# Substitutions in a nanobody designed against a RelE/ParE family toxin

The target is a bacterial type II toxin-antitoxin system RelE/ParE family toxin.

Target sequence: MTSYRLRFHKLALAEWHKVDGSLREPLKKKLTERLKNPRIPSAALSGMPDYYKIKLRSAGYRLVYRVDDDVVFVTVITVGKRDKQTVYETAQSRINNNP

Starting nanobody, numbered sequentially along the chain: QVQLVETGGGLVQPGGSLRLSCTASGFTLGNYLMNWVRQAPGKGLEWLSGIEQILDITYYADSVKGRFTISRDNAKNTLYLQMNSLQPDDTAVYFCAKADLTEDSSVGSVDGIDYWGQGTQVTVSS

Structure prediction before any mutation:
Amino acid sequence: MTSYRLRFHKLALAEWHKVDGSLREPLKKKLTERLKNPRIPSAALSGMPDYYKIKLRSAGYRLVYRVDDDVVFVTVITVGKRDKQTVYETAQSRINNNP
Amino acid sequence: QVQLVETGGGLVQPGGSLRLSCTASGFTLGNYLMNWVRQAPGKGLEWLSGIEQILDITYYADSVKGRFTISRDNAKNTLYLQMNSLQPDDTAVYFCAKADLTEDSSVGSVDGIDYWGQGTQVTVSS
Repeated sequence: MTSYRLRFHKLALAEWHKVDGSLREPLKKKLTERLKNPRIPSAALSGMPDYYKIKLRSAGYRLVYRVDDDVVFVTVITVGKRDKQTVYETAQSRINNNP
Repeated sequence: QVQLVETGGGLVQPGGSLRLSCTASGFTLGNYLMNWVRQAPGKGLEWLSGIEQILDITYYADSVKGRFTISRDNAKNTLYLQMNSLQPDDTAVYFCAKADLTEDSSVGSVDGIDYWGQGTQVTVSS
């Protein structure tokens, strides 16, 4: 089973460093599992092929990542405490403004 | 101000082992992709291994997988490469290298490396 390699959009890396340590650990755990199997249908973002989410429901945190099968990467696009619409708009903006 | 200093190179017989160290100053290892890269005489750069602390994942080139082990000690701000089962074609200058873990750099490539150590010579000979 192929594990995907991790990388970050520059702005997402900065956001990752601002995540509280108590929330960073469960995000790490979920992200590690997604690298083994990143295309989870229930986590897919509507209208954004290849984009998926990880949620920490109780904390309101979301992490959005993109799956690049050709190069076998998972790229974290945004992470933070945001509502669904804001996370979607932020990810779309970062796609359009490279990378 | 940023420095990477490799030590631990030397002469070793085929089948032998060496452990390379790379001490960093001017930055903390933990937020970067840290790499080992080598250059054999008359050859280009060959990426060998990388380690990142976001998810604590290590990566290896197929040519060294199973023989080399990358590790780090955050308290000493030091990166290591344990090299086992060395063969003459492992003879090279070995570099410690720093890159960001972003789309500007890729695991498995020297692209996006922004800082290099001076290198340490490893010679595997009978």

All structures and outcomes here are computed predictions, plausible but untested by experiment.

## Round 1: I54F+L55N

Both substitutions fall in the binder's CDR2 loop, where I54 rests against target L6, F8 and W16, and L55 against target L6, K28, L31 and L35. The pair is expected to hurt badly. The nanobody no longer has a reliable placement on the target. Phenylalanine may crowd its site, and polar asparagine may suit the leucines poorly, but their effects cannot be separated.

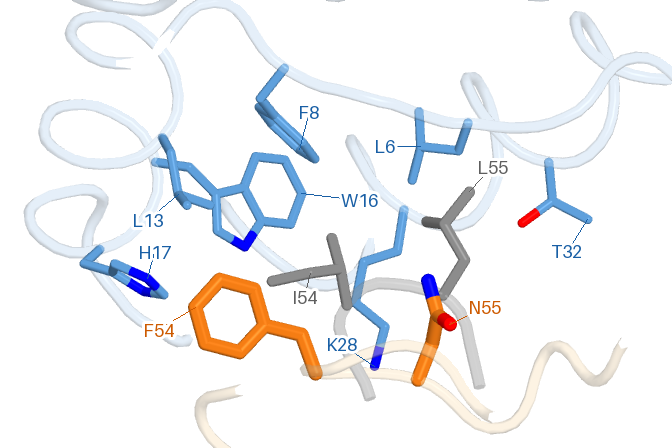
I54F+L55N laid onto the earlier pose near target L6, F8, W16 and K28, with old side chains gray, new ones orange and target residues blue. Throughout, dashed lines are the polar contacts of just the one model drawn; the discussion ignores those that don't recur across predictions.

## Round 2: Q53W+I54Y

Aromatic rings replace binder Q53, which grazes target K28, and binder I54, which meets target L6, F8 and W16. This is expected to hurt severely, so the starting sequence remains the working design. No convincing complex emerges, perhaps because adjacent large rings need more room than this surface offers.

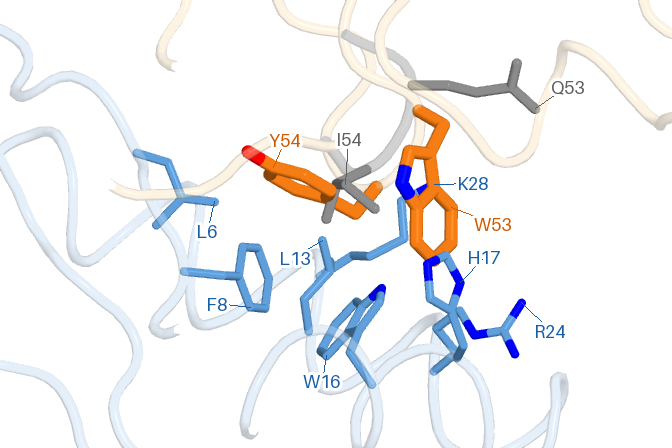
Q53W+I54Y beside target L6, F8, W16 and K28.

## Round 3: S106P

In the binder's CDR3 loop, S106 only brushes target F73. Changing it to proline is expected to help, and S106P enters the working design. P106 now packs against that aromatic side chain. Proline's ring offers a nonpolar surface and restricts the backbone, so it may both improve the contact and steady the loop.

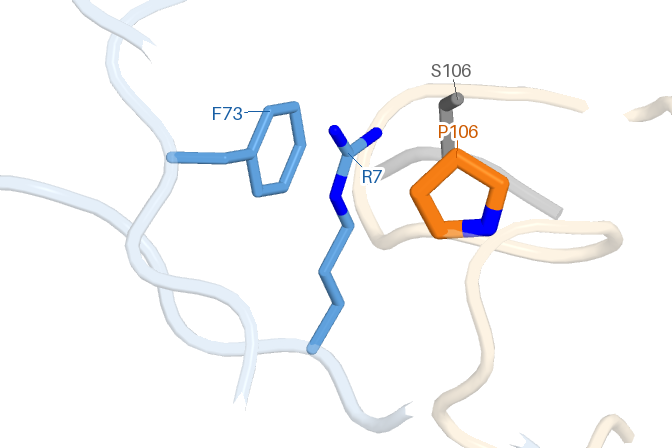
S106P with target R7 and F73.

## Round 4: T102F+P106D

Binder T102, lying against target K10, becomes phenylalanine, while binder P106, on target F73, becomes aspartate. Together they are expected to hurt greatly, and neither is kept. The variant's position is too uncertain to assign contacts. Extra bulk at 102 could be responsible, as could a charge replacing the proline ring.

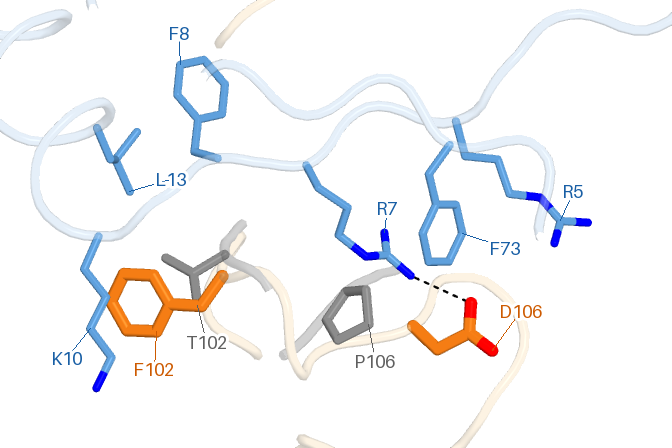
T102F+P106D near target R7, K10, L13 and F73.

## Round 5: T102G

Glycine removes the side chain that binder T102 rests on target K10. Even alone, this substitution is expected to hurt a great deal. No dependable binding arrangement remains. Threonine's branched side chain limits backbone motion, so its removal may loosen CDR3 as well as cost a contact.

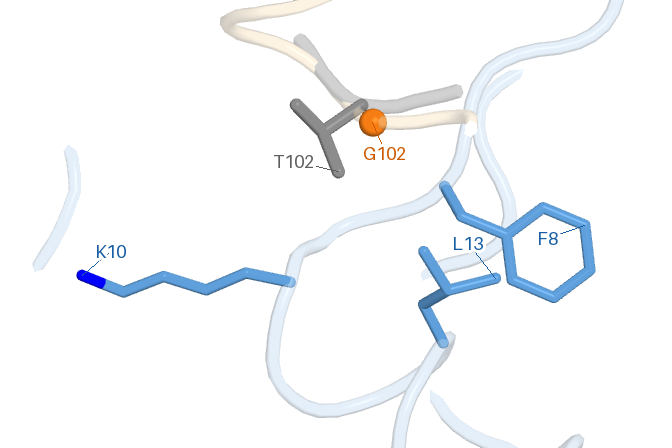
T102G alongside target F8, K10 and L13.

## Round 6: I54V+V107L

Binder I54, against target L6, F8 and W16, loses a carbon, and binder V107, against target R5, gains one. Conservative as they look, these changes are expected to hurt sharply. Both new residues keep the same partners, but binder P106 loses its packing on target F73. Valine may fill its site less completely, or leucine may nudge the neighboring proline away.

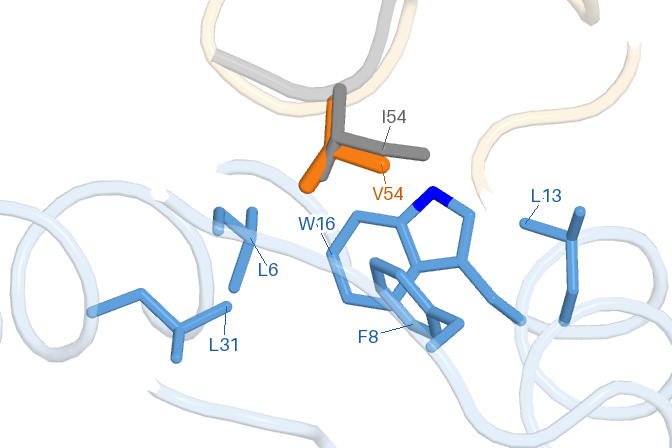
I54V among target L6, F8, W16 and L31.

## Round 7: I54F+E103K

Phenylalanine replaces binder I54 at the patch around target F8, and lysine replaces E103 in CDR3. That glutamate lies against target R7 and T75, forms a salt bridge with target R66, and hydrogen-bonds to target N98 and, backbone to backbone, target F8. The combination is expected to hurt badly. It yields no trustworthy pose. Lysine could repel the target's arginines, though phenylalanine may also fit poorly.

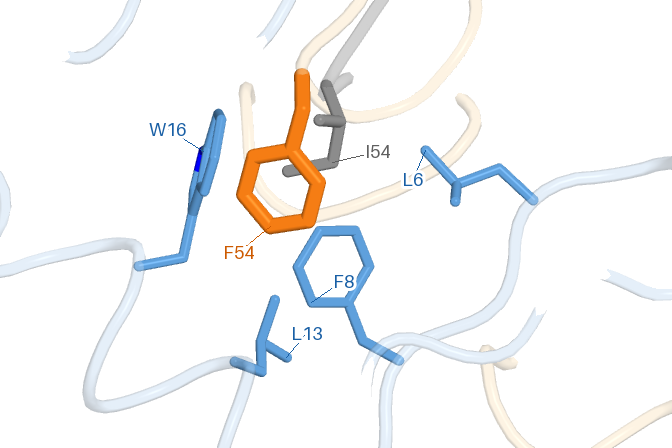
I54F facing target L6, F8, L13 and W16.

## Round 8: L55P

Proline takes the place of binder L55, which contacts target L6, K28, L31 and L35. The change is expected to hurt considerably. The nanobody shifts, bringing P55 onto target S3, Y4 and R5. Binder I54 leaves target F8 and W16 for K28, and binder Y59 loses target R5.

New contacts appear, including binder Y32 on target H17 and a salt bridge from binder E52 to target R7. They apparently cannot make up for the original hydrophobic fit.

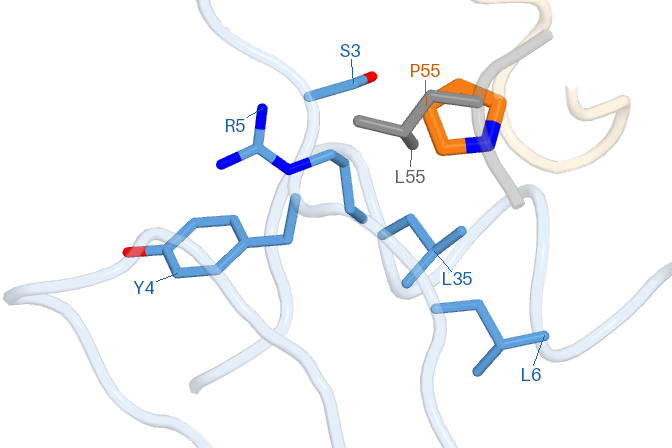
L55P near target S3, Y4, R5 and L6, with the old binder laid onto the new pose.

## Round 9: Q53L

Binder Q53, which in the working design skims target L13, becomes leucine. This is expected to make little difference, and glutamine stays. L53 finds no lasting partner, although binder N31 gains contact with target H17 and binder T102 with target L13. Extra hydrophobic surface probably offers little when it has nothing to rest against.

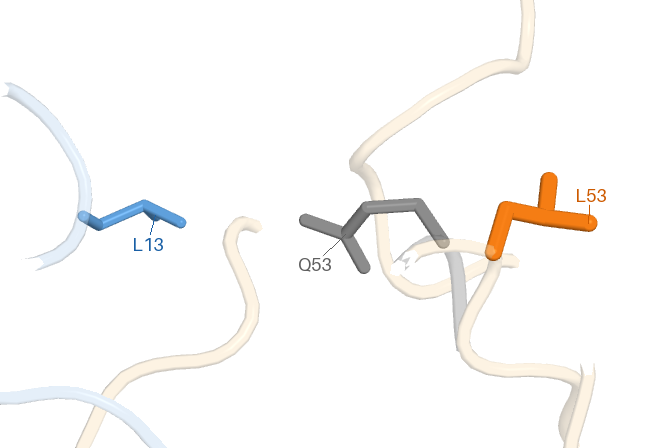
Q53L near target L13.

## Round 10: I54T

Threonine replaces binder I54 against target L6, F8 and W16. It is expected to hurt severely, and the nanobody cannot be placed with confidence. Threonine keeps isoleucine's branching but is smaller and carries a hydroxyl, likely a poor match for these nonpolar neighbors. Because it comes alone, this substitution shows that position 54 is itself sensitive.

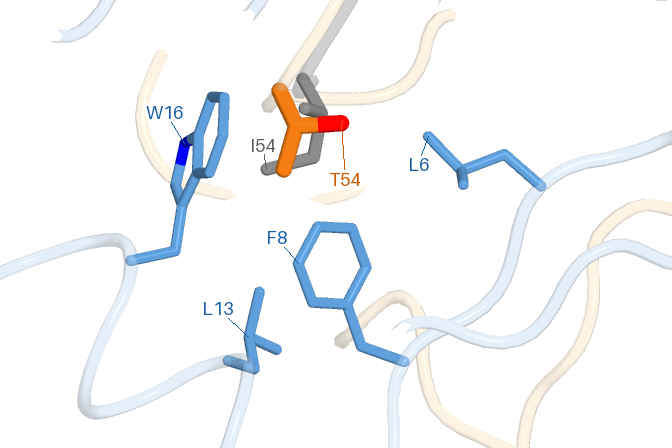
I54T beside target L6, F8, L13 and W16.

## Round 11: E103G

Binder E103, which engages target R7, F8, R66, T75 and N98, is cut back to glycine. The substitution is expected to hurt. G103 makes only a backbone hydrogen bond to target R7, and binder T102 replaces D100 against target L13. Losing the salt bridge, the packing and the backbone pairing with target F8 plausibly accounts for the cost.

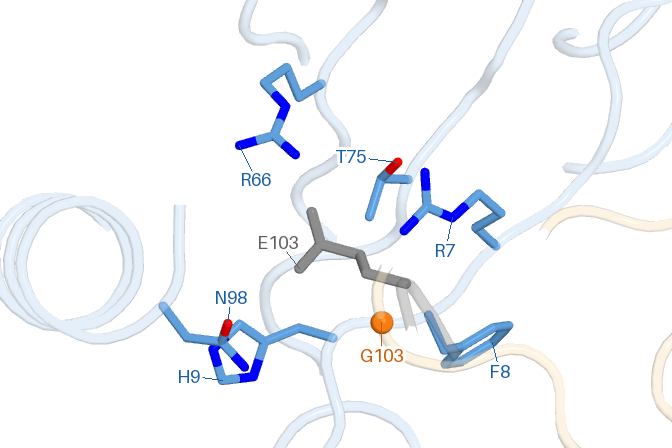
E103G with target R7, F8, R66, T75 and N98.

## Round 12: E52D

Binder E52 in CDR2 has no persistent target contact, and aspartate shortens it while keeping its charge. This is expected to hurt greatly. No reliable complex is predicted, and the contacts do not explain why. The glutamate might support the loop's shape from within the nanobody.

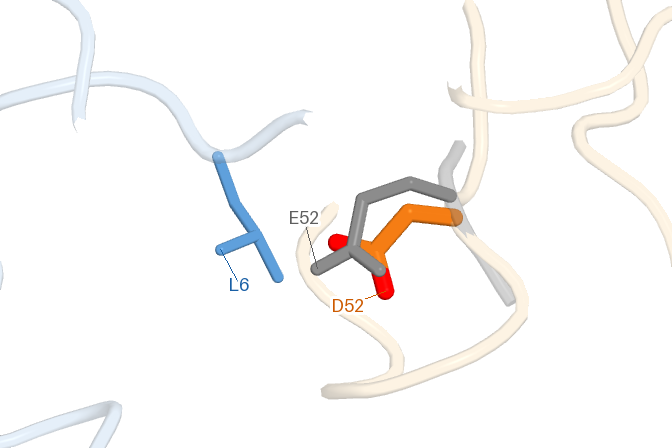
E52D near target L6.

## Round 13: L55N+I57S

Polar residues replace binder L55, on target L6, K28, L31 and L35, and binder I57, at the fringe of target L35. The pair is expected to hurt heavily, leaving the binding position unresolved. As in round 1, asparagine may be ill suited to a leucine-rich surface, but neither round tests it alone.

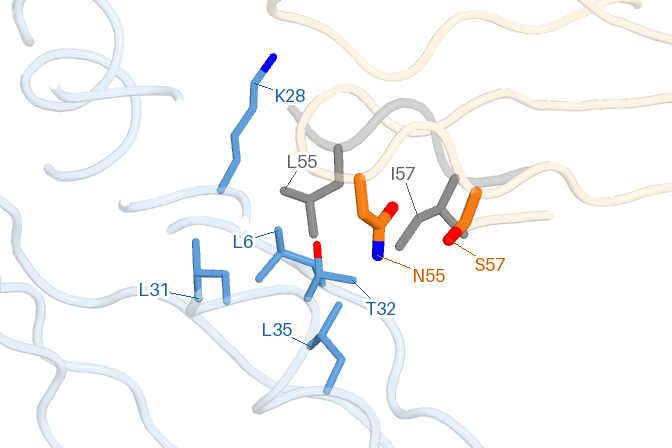
L55N+I57S by target L6, K28, L31 and L35.

## Round 14: L101I+V107E

Binder L101 lies on target L6 and R7 and pairs its backbone with target F8, while binder V107 leans on target R5. Substituting isoleucine and glutamate is expected to hurt.

I101 keeps those contacts and adds packing on target F8, and E107 adds salt bridges to target R5 and R7. However, binder E103 loses its packing on target R7 and its backbone bond to target F8, and binder D100 gives way to T102 at target L13. The local gains may come at the expense of the whole loop's alignment.

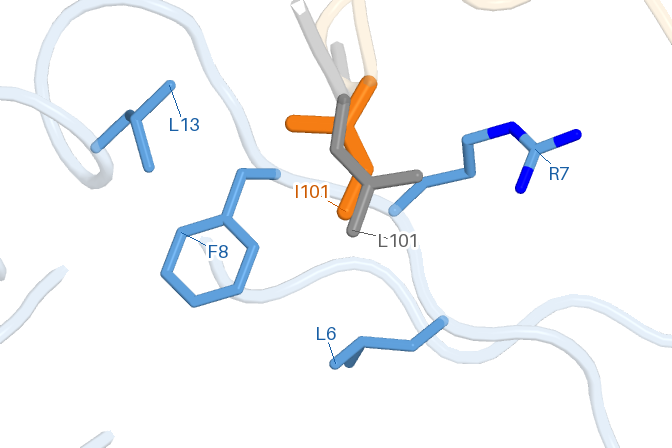
L101I against target L6, R7, F8 and L13.

## Round 15: P106Q

Binder P106, seated on target F73, becomes glutamine. This is expected to hurt badly, so proline stays. Q106 has no stable target contact, and a salt bridge gained between binder D56 and target K28 does not compensate. The result supports the idea that a compact, rigid ring suits this spot better than a flexible polar chain.

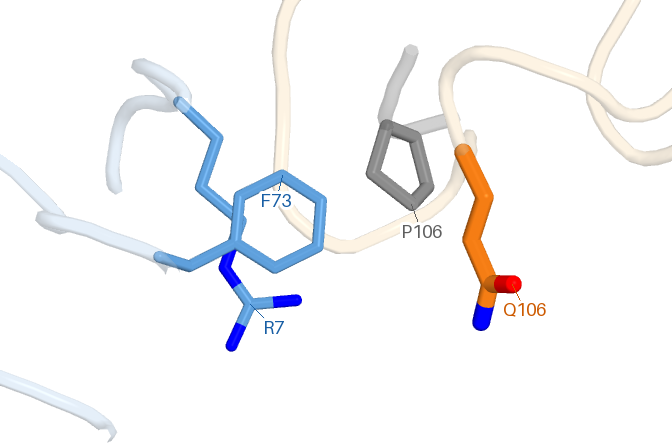
P106Q next to target R7 and F73.

## Round 16: L29F+T58A

Neither binder L29 in CDR1 nor binder T58 in CDR2 holds a steady contact with the target. Changing them to phenylalanine and alanine is expected to help, and both join the working design. The new residues also lack target partners, but binder N31 now meets target H17. An indirect adjustment of the loops is plausible, though neither substitution can be credited alone.

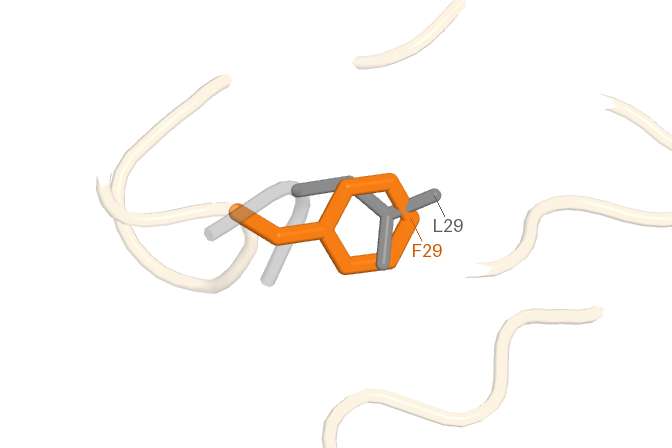
L29F, with no target residue close enough to draw.

## Round 17: F29L+V107P

Binder F29, away from the target, reverts to leucine, and binder V107, now against target R5 and F73, becomes proline. These changes are expected to hurt and are dropped. P107 keeps target F73 but trades packing on target R5 for a backbone hydrogen bond. Binder L101 gains packing on target F8, while binder N31 loses target H17. That loss fits a role for F29 in positioning CDR1, although the proline may also contribute.

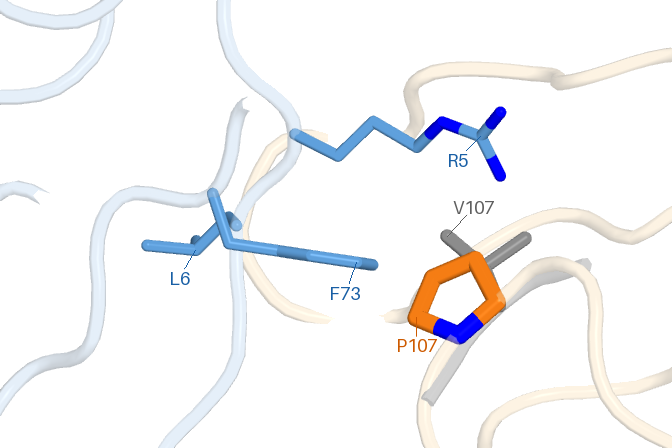
V107P with target R5, L6 and F73.

## Round 18: Q53P

Proline replaces binder Q53, which makes only glancing contact with target L13. The substitution is expected to help and is carried forward. P53 has no consistent target partner, so contacts do not explain the gain. Its ring may hold CDR2 in a shape that presents binder I54 and L55 well.

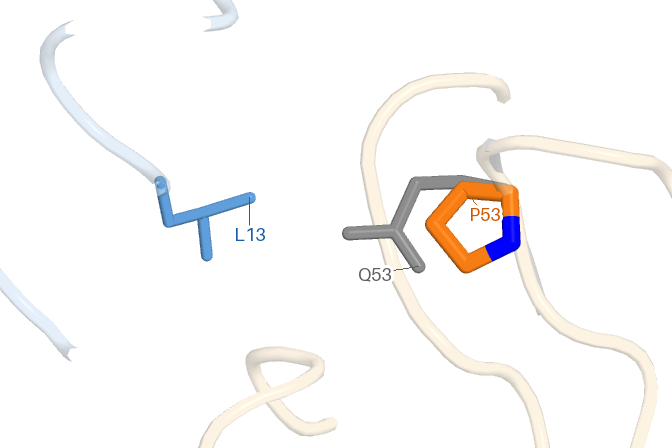
Q53P near target L13.

## Round 19: A58T+P106S

Binder A58, without a steady target contact, and binder P106, on target F73, return to their starting residues. The reversal is expected to hurt, and the working design stands. S106 still reaches target F73, but binder V107 no longer does. Proline may therefore matter partly by positioning its neighbor, though A58T could share the blame.

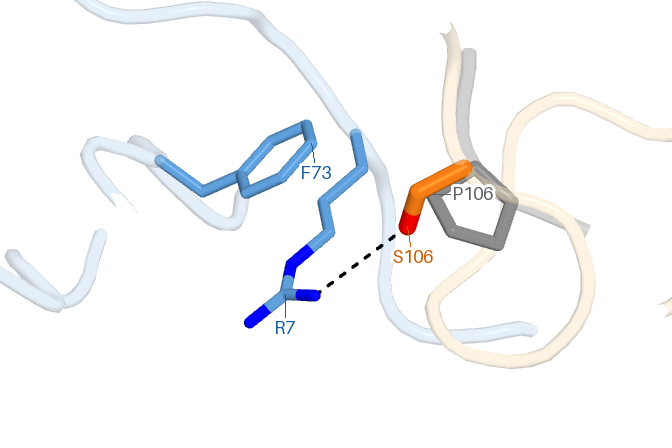
P106S beside target R7 and F73.

## The resulting design

The best design carries L29F+Q53P+T58A+S106P. It is predicted to be far better than the start, with a confidently modelled interface.

Final sequence: QVQLVETGGGLVQPGGSLRLSCTASGFTFGNYLMNWVRQAPGKGLEWLSGIEPILDIAYYADSVKGRFTISRDNAKNTLYLQMNSLQPDDTAVYFCAKADLTEDSPVGSVDGIDYWGQGTQVTVSS

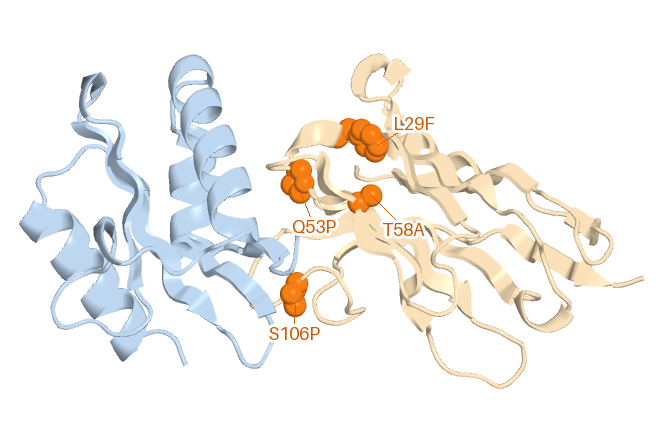
The final complex, with the target pale blue, the binder pale orange and side chains that differ from the start as orange spheres.

## What this target wants from a binder

The predictions favor closely fitted aliphatic side chains in CDR2: isoleucine at 54 against target L6, F8 and W16, and leucine at 55 against target L6, K28 and L31. In CDR3, they favor L101 and E103 pairing their backbones with target F8, with the glutamate also reaching target R66. Threonine suits binder position 102, and compact, nonpolar P106 and V107 cover target F73 and R5. Binder N31, Y59 and D100 complete the interface at target H17, R5 and L13, respectively.

The predicted gains come from around this core, through prolines at binder 53 and 106 and the L29F+T58A pair. Proline's value depends on its position, since variants carrying it at 55 or 107 fare worse.

The predictions argue against resizing binder I54, making 54 or 55 polar, placing glycine at 102 or 103, or shortening E52. They also favor preserving hydrophobic packing and backbone pairing over adding salt bridges at their expense.